# Reading an antibody interface on a tail assembly chaperone

The target, a tail assembly chaperone: MADKITPTLTLAGLNKLDGAAEATPFMFGLANKVIKFPDPLGLSPEEGEALLVDLTGGKKATEIIRRWLSAEDAEIVVKRLTLRQLVLLIKAASQHYEASLGNAGEGHASTTA

The starting antibody Fv, with heavy and light variable domains: VH: QVQLVQSGAEVKKPGSSVKVSCKASGGSFLFGLISWVRQAPGQGLEWMGSILPILGKVNYAQKFQGRVTITADESTSTAYMELSSLRSEDTAVYYCARRLFLSSGHWGQGTLVTVSS VL: DIQMTQSPSSVSASVGDRVTITCRASQGIDYNINWYQQKPGKAPKLLIYAIAILESGVPSRFSGSGSGTDFTLTISSLQPEDFATYYCQQSLNKWTFGQGTKVEIK

Modelled complex:
């Protein structure tokens, strides 16, 4: 038989898997605004990979913030926070997404919630 | 919450290779940088190299370039460090450590590798 | 590679003493410096990162300071559980550790 290729996975199916794996966004309250740190895995592949590399070291906290946040939100954060606060904020946001994806790297157990 | 559990102690002959495992649980394996650090008896800490598992990106210390291979297996949440052409000077405790932004607070328990005739 | 030169190599001190350990980087490392405590047979324990930020659960008698290439770990009042070896570490470009400072009972 000539093989008709039935996709193993469709985009619709992929969107379902993505939605089920989606982390809650990290939200930072700063006076009268709520500043969203997008899920690194929700960024474009180029931007997400660059962010993950930046977080391994060698980049300034301000550079990381400008990659992670919108230009408007990054400016607010950089203007208002001390360097210590900025480092603590990046750590907290990173830990949030690490916890949200805790099962992604195990690979041994598949459990339906 | 993240826990790193390493494989057990090994005794090796000079010229052979050793492969030490570091299994992560309780947190994301993919986002953290996994580093390998060794400590010879009575000596200080010496970085060997690191891997960022999500990208498969590795960096090695120049001293170990050509003798060390660091890999990660996403399906088992395990990083590996293999050191070849072993010598008595390679007798050390080998640690894995996980870094997520600036903070390297999660270390494995260490794996003693003894190289002797 | 960035070299980290740590001094002194050892300190003989009594409970209650103020202990200061210094670390010099061969080039500027901004805030990419960590301090670790290690006891025999144990993995290193992170005390301080980003020059001066205490890791969770680390007592406030530990503090860090410095800028550029010169950094300091201070124990304001040495306690019996603080007798250990301390390491500085830069993470700007690859990792390098200082040679260690052993803090011993006088």
């Amino acid at each position: 038989m000539a093989d008709k290729i039935t996709p193993t996975l469709t985009l619709a199916g992929l969107n379902k898997l993505d939605g089920a794996a989606e982390a809650t966004p990290f939200m930072f309250g700063l006076a009268n605004k709520v500043i969203k740190f997008p899920d690194p895995l929700g960024l474009s592949p180029e931007e997400g990979e660059a962010l993950l590399v930046d977080l391994t070291g060698g980049k300034k906290a301000t550079e990381i913030i400008r990659r992670w946040l919108s230009a408007e939100d990054a400016e607010i954060v950089v203007k208002r926070l001390t360097l210590r606060q900025l480092v603590l904020l990046i750590k907290a946001a990173s830990q949030h997404y690490e916890a949200s994806l805790g099962n992604a790297g195990e690979g041994h157990a598949s459990t339906t919630a | 919450q993240v826990q790193l559990v390493q494989s057990g102690a090994e005794v090796k002959k000079p010229g052979s290779s050793v492969k030490v495992s570091c299994k992560a649980s309780g947190g994301s394996f993919l986002f953290g940088l996994i580093s390998w650090v060794r400590q010879a008896p009575g000596q200080g800490l010496e970085w060997m190299g690191s891997i960022l598992p999500i990208l498969g990106k590795v960096n090695y210390a120049q001293k170990f370039q050509g003798r060390v291979t660091i890999t990660a297996d996403e399906s088992t949440s395990t990083a590996y460090m293999e050191l070849s052409s072993l010598r008595s000077e390679d007798t050390a405790v080998y640690y894995c450590a996980r870094r997520l932004f600036l903070s390297s607070g999660h270390w494995g328990q260490g794996t003693l590798v003894t190289v002797s005739s | 590679d960035i070299q980290m030169t740590q001094s002194p190599s050892s300190v003989s001190a009594s409970v209650g003493d103020r202990v200061t350990i210094t670390c010099r980087a061969s080039q500027g490392i901004d805030y990419n410096i960590n301090w670790y405590q290690q006891k025999p047979g144990k993995a290193p324990k992170l005390l301080i990162y980003a020059i001066a930020i205490l890791e969770s659960g680390v007592p406030s008698r530990f503090s860090g300071s410095g800028s550029g290439t010169d950094f300091t770990l201070t124990i304001s009042s040495l306690q019996p559980e603080d007798f250990a070896t301390y390491y500085c570490q830069q993470s700007l470009n690859k990792w390098t550790f200082g040679q260690g400072t052993k803090v011993e009972i006088k």

The site was mostly helical. Target L55, I64, V87 and I90 formed a hydrophobic patch, with K91 alongside. Nearby were the acidic E98, the hydrophobic L52 and V53, and T56, which led into a loop carrying K59 and K60. The antibody's heavy CDR-H3 lay across the patch, while its light chain faced the loop and the helix bearing K91.

Residues are numbered sequentially along each chain, not by an antibody scheme. All structures and binding effects here came from computation, not experiment. Each round was compared with the parent sequence, meaning the best design up to that point.

## Round 1

Heavy R99->K and light Y31->R made a poorer predicted binder. In the parent sequence, heavy R99 hydrogen-bonded to the backbone of target T56. Light Y31, in CDR-L1, rested against target K60 and L83 and hydrogen-bonded to the A61 backbone. The mutant could not be placed reliably, so its contacts were unknown. Trading a ring for a positive charge near target lysines may have hurt, but either mutation could have been responsible.

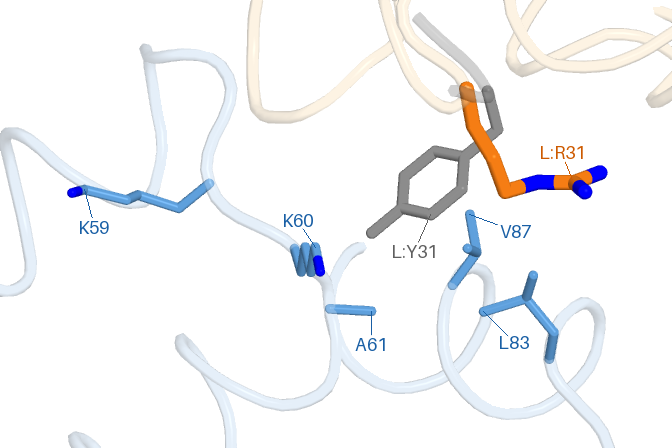
Light Y31->R near target K59, K60, A61 and L83, with the old side chain gray, the new one orange and the target blue. In every panel, a dashed line is a polar contact in that particular model; the discussion ignores those that don't recur across predictions.

## Round 2

With heavy G27->D and heavy F101->L, the modelled interaction got weaker. Heavy G27, in CDR-H1, had only grazed target E98 and G102. Heavy F101 had filled the patch, touching target L55, I64, V87, I90 and K91, with a backbone hydrogen bond to L55. No dependable structure emerged. Leucine might have covered less of the patch, and aspartate might have repelled target E98.

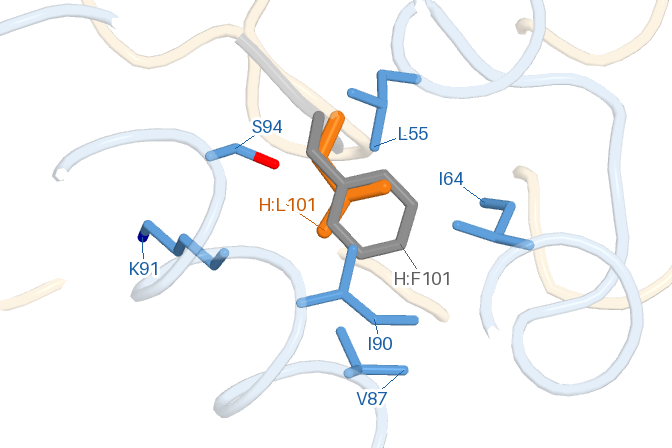
Heavy F101->L among target L55, I64, V87, I90 and K91.

## Round 3

Heavy G27->L with light D30->E left predicted binding about the same. Heavy L27 now lay against target E98, and the longer light E30 settled against target K60, which aspartate had only brushed. Light Y31 also gained a hydrogen bond to the target K59 backbone. These extra contacts brought no clear benefit, and the parent sequence was kept.

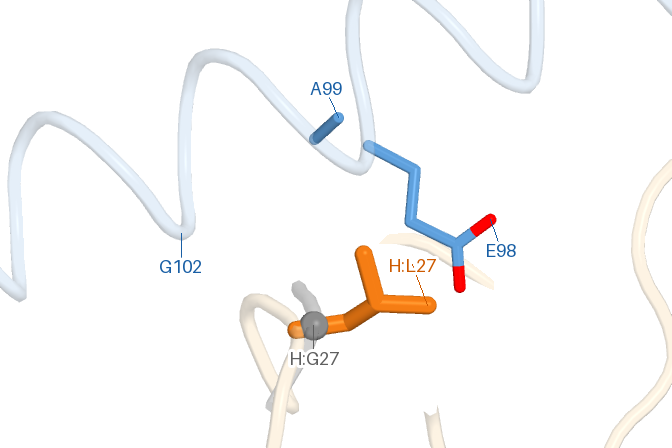
Heavy G27->L beside target E98, A99 and G102.

## Round 4

The pairing of heavy L33->E and light Y49->K weakened the modelled interaction. Heavy L33 had leaned on target T56, while light Y49, a framework residue, both packed against target K91 and hydrogen-bonded to it. The new binding geometry was uncertain. Plausible costs were a charge in place of a nonpolar contact and a lysine facing another lysine.

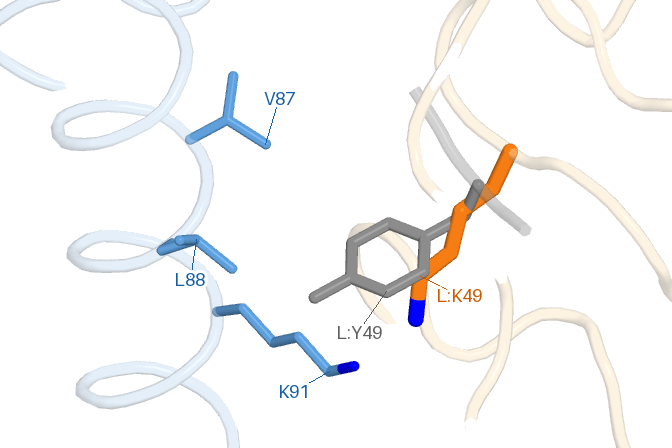
Light Y49->K near target V87, L88 and K91.

## Round 5

Heavy K57->M and light Y31->K gave a much poorer predicted binder. Heavy K57, in CDR-H2, had scarcely reached target V53, whereas light Y31 had supplied both packing and a hydrogen bond at the target loop. The mutant had no trustworthy placement. As in round 1, a positive side chain there may have been unwelcome, although the methionine's share remained unknown.

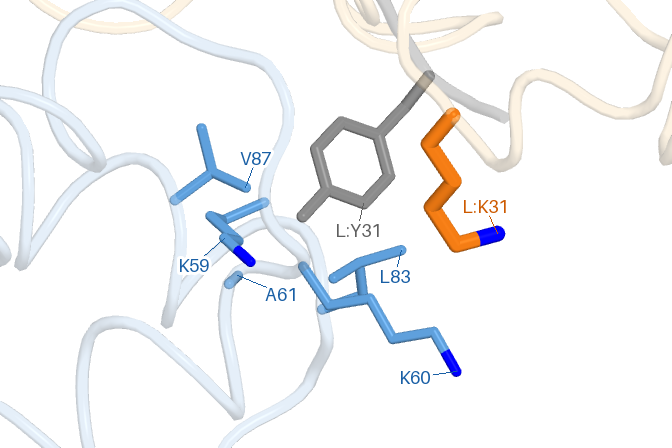
Light Y31->K near target K59, K60, A61 and L83.

## Round 6

After heavy R99->L and heavy L100->K, both in CDR-H3, the modelled interaction was essentially unchanged. Heavy L99 replaced the hydrogen bond to target T56 with packing. Heavy K100 formed a salt bridge with target E98 but gave up leucine's contacts with S94 and Q95. Heavy F101 lost its backbone bond to target L55, while light Y31 gained contacts with target K59 and A61. Gains and losses may have cancelled, and neither mutation was kept.

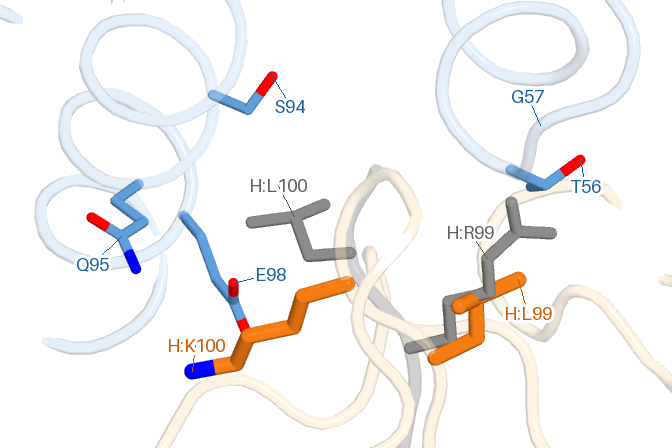
Heavy R99->L and L100->K with target T56, S94, Q95 and E98.

## Round 7

A poorer predicted binder came from heavy F29->R and light Y49->R. Heavy F29 had no lasting target contact, though it might have supported the shape of CDR-H1. Light Y49 had held target K91. The mutant's position was unresolved, but this was another setback involving a positive charge opposite that lysine.

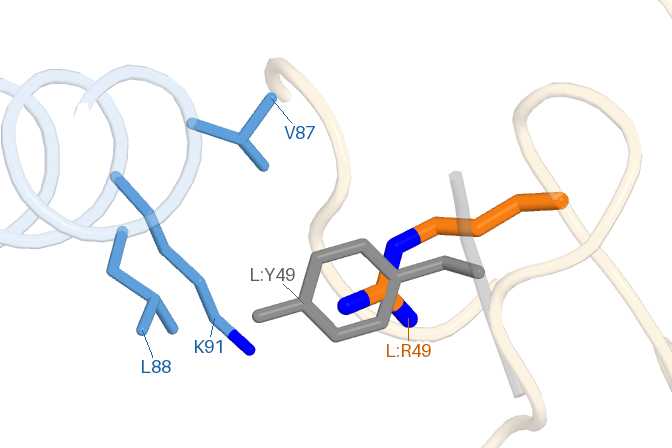
Light Y49->R near target V87, L88 and K91.

## Round 8

When heavy G27->Y was combined with light A50->N, the modelled interaction got weaker. The tyrosine packed against target E98, which glycine had hardly reached. Light N50, in CDR-L2, only skimmed target V87, just as alanine had. These contacts did not explain the decline.

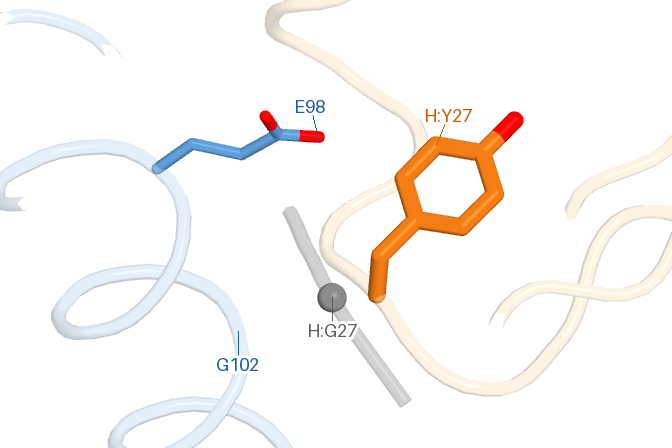
Heavy G27->Y beside target E98 and G102.

## Round 9

Heavy F29->I with heavy F101->L produced a poorer predicted binder. Heavy F29 had made no regular contact with the target, while heavy F101 had spanned the hydrophobic patch. The new complex could not be modelled with confidence. Leucine at heavy 101 had now accompanied a decline with two different partners, suggesting that hydrophobicity alone was not enough there.

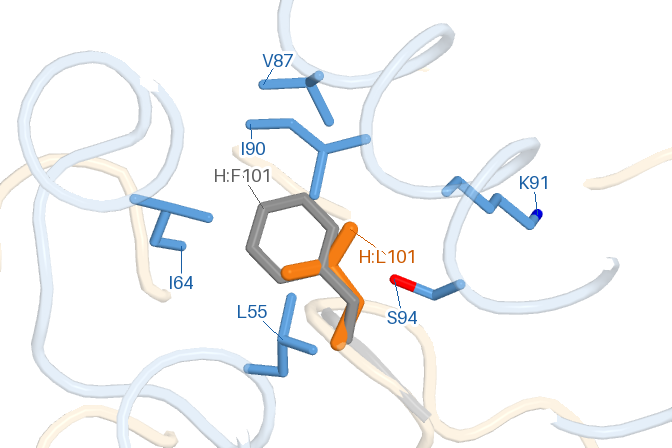
Heavy F101->L with target L55, I64, V87 and I90.

## Round 10

Light Y31->R and light A52->P made the modelled interaction weaker. Light R31 still touched target L83 but lost the K60 packing and the A61 hydrogen bond. Light P52, like alanine, was at the fringe of target R84. Light N32 gained contacts with target G58, but packing disappeared between heavy S28 and target E98, heavy L52 and target T56, and light Y49 and target K91. The lost loop contacts supported a preference for tyrosine at light 31, though proline may also have disturbed CDR-L2.

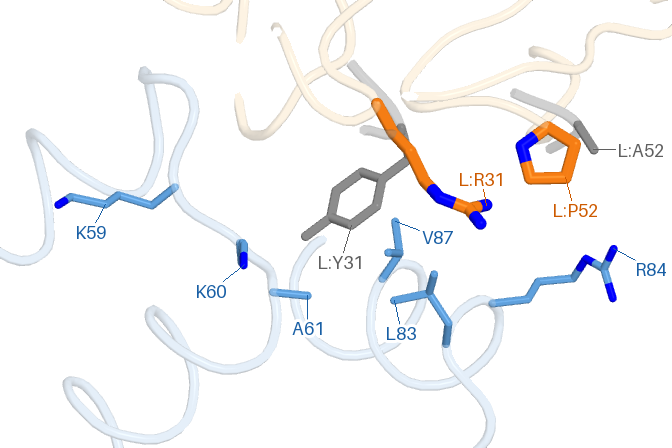
Light Y31->R and A52->P with target K60, A61, L83 and R84.

## Round 11

Heavy G27->N and heavy R99->Y yielded a better predicted binder. Heavy N27 packed against target E98 and A99, and heavy Y99 lay against target T56 in place of arginine's hydrogen bond. Heavy F31 also reached target L55 and S94, and light Y31 packed on target A61. A closer overall fit was one possible explanation, although other residues at heavy 27 and 99 had added packing without a gain. Both mutations entered the parent sequence, their separate contributions unknown.

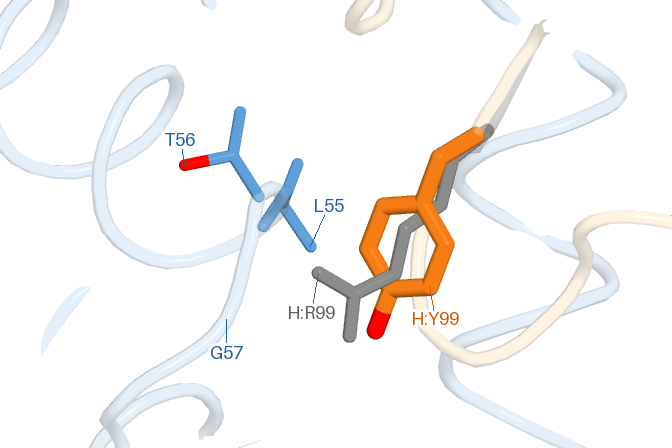
Heavy R99->Y beside target L55, T56 and G57.

## Round 12

The modelled interaction got weaker with heavy S28->Y and heavy F101->E. Heavy Y28 made fuller contact with target E98 than serine had. Heavy E101 kept the backbone bond to target L55, but of the ring's packing partners only I90 remained. Heavy F31 also lost target L55 and S94, and heavy L100 lost E98. A carboxylate probably suited the nonpolar patch badly, even with target K91 nearby.

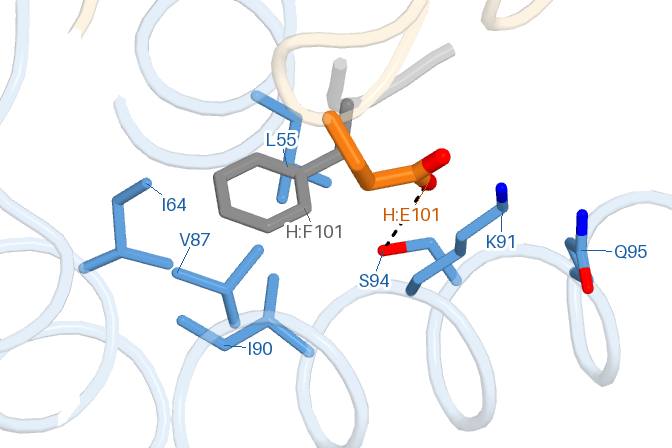
Heavy F101->E among target L55, I64, V87, I90 and K91.

## Round 13

Heavy L30->R together with heavy F101->Y strengthened the modelled interaction. Heavy R30 lightly touched target L101, G102 and A104, where leucine had made no consistent contact. Heavy Y101 preserved phenylalanine's packing and backbone bond, in keeping with a preference for an aromatic ring. Yet light Y49 lost its hydrogen bond to target K91, light E55 its salt bridge to the same lysine, and light Y31 its packing on target A61. The contacts offered no clear reason for the gain. Both mutations were carried forward.

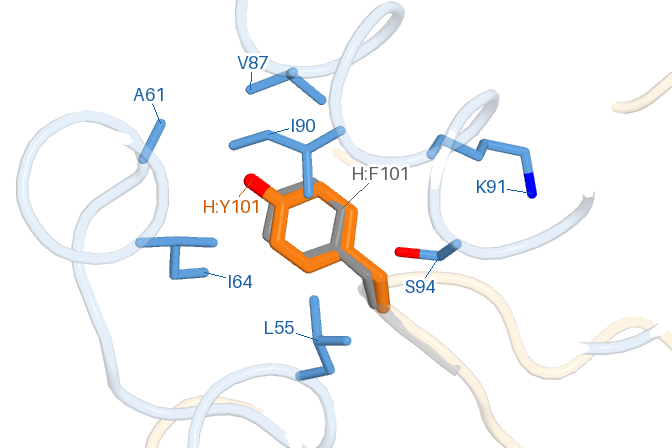
Heavy F101->Y among target L55, I64, V87, I90 and K91.

## Round 14

With heavy F31->I and light S91->I, the design became a better predicted binder. Heavy I31 kept contact with target L52, Y97 and E98, gave up S94 and L101, and gained a hydrogen bond from its backbone to E98. Light I91, in CDR-L3, remained marginal, just reaching target G58. Light Y31 gained a bond to the target K59 backbone and packing on A61, and light Y49 recovered its bond to target K91. Heavy S28 and heavy L52 lost their packing on target E98 and T56, respectively. The smaller residue at heavy 31 may have let the loop seat differently, but it was not tested alone. Both mutations joined the parent sequence.

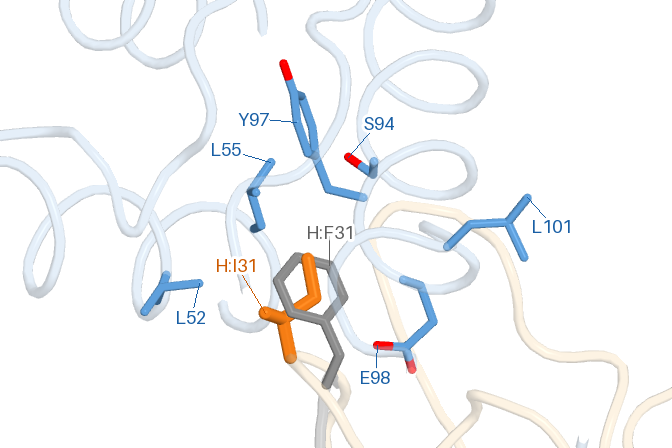
Heavy F31->I with target L52, S94, Y97, E98 and L101.

## Round 15

Heavy I54->V and light A52->D made little difference to predicted binding. The shorter heavy V54, in CDR-H2, nearly lost touch with target L41 and L52, although heavy R30, I31 and L52 added packing in that area. Light D52 formed a salt bridge with target R84, where alanine had lacked stable contact. These changes may have balanced, and the parent sequence stayed.

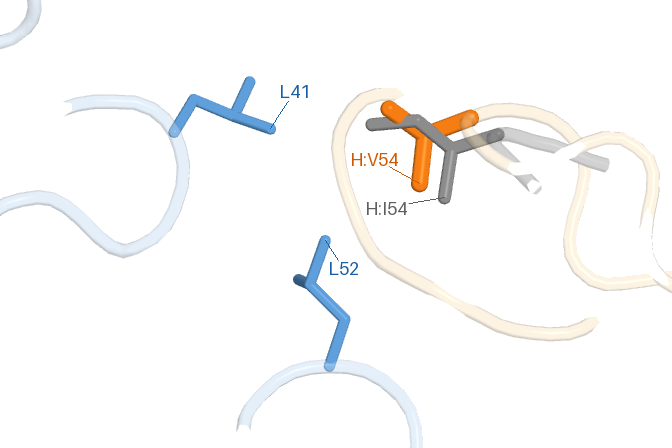
Heavy I54->V beside target L41 and L52.

## Round 16

Heavy G32->R and heavy L33->R made the modelled interaction much weaker. Heavy R32 exchanged glycine's backbone hydrogen bond to target E98 for packing and a salt bridge. Heavy R33 kept the packing on target T56 and added hydrogen bonds to it. Heavy S28 and light N32 also gained contacts, but heavy I31 lost its backbone bond to target E98. Two bulky, adjacent cations may have distorted CDR-H1, though the contacts alone did not account for so large a drop. Neither was kept.

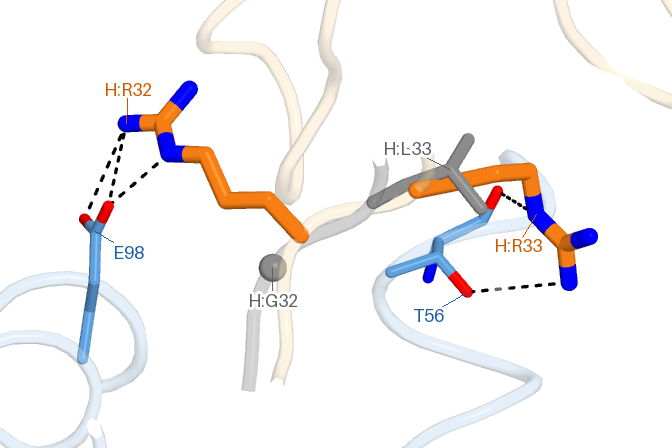
Heavy G32->R and L33->R with target T56 and E98.

## The final design

The best design was the one from round 14, carrying heavy G27->N, L30->R, F31->I, R99->Y and F101->Y, plus light S91->I. It was a far better predicted binder than the start, with moderate confidence in the modelled interface.

Its sequence: VH: QVQLVQSGAEVKKPGSSVKVSCKASGNSFRIGLISWVRQAPGQGLEWMGSILPILGKVNYAQKFQGRVTITADESTSTAYMELSSLRSEDTAVYYCARYLYLSSGHWGQGTLVTVSS VL: DIQMTQSPSSVSASVGDRVTITCRASQGIDYNINWYQQKPGKAPKLLIYAIAILESGVPSRFSGSGSGTDFTLTISSLQPEDFATYYCQQILNKWTFGQGTKVEIK

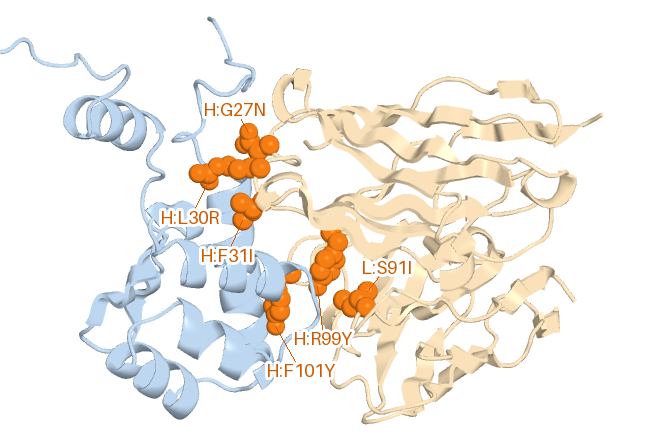
The final complex, with the target pale blue, the antibody pale orange and the side chains that differ from the start shown as orange spheres.

## What this target wants from a binder

Because mutations came in pairs, these preferences remained inferences. The predictions favored an aromatic ring at heavy 101, over target L55, I64, V87 and I90, rather than leucine or glutamate. They also favored tyrosines at light 31, against the target K59 to A61 stretch, and at light 49, against target K91.

Around target E98, the favored arrangement combined a salt bridge from heavy R98 with backbone hydrogen bonds from heavy I31 and G32. Uncharged packing completed it: heavy L33 and Y99 on target T56, heavy L52, I54 and L55 over target L41, L52 and V53, and light I53 on target R84 and L88.

The predictions argued against lysine or arginine at light 31 or 49, charged replacements for heavy L33, and paired arginines at heavy 32 and 33. They also cautioned against adding salt bridges at the expense of existing packing or backbone bonds, since no round that made that trade gave a better predicted binder.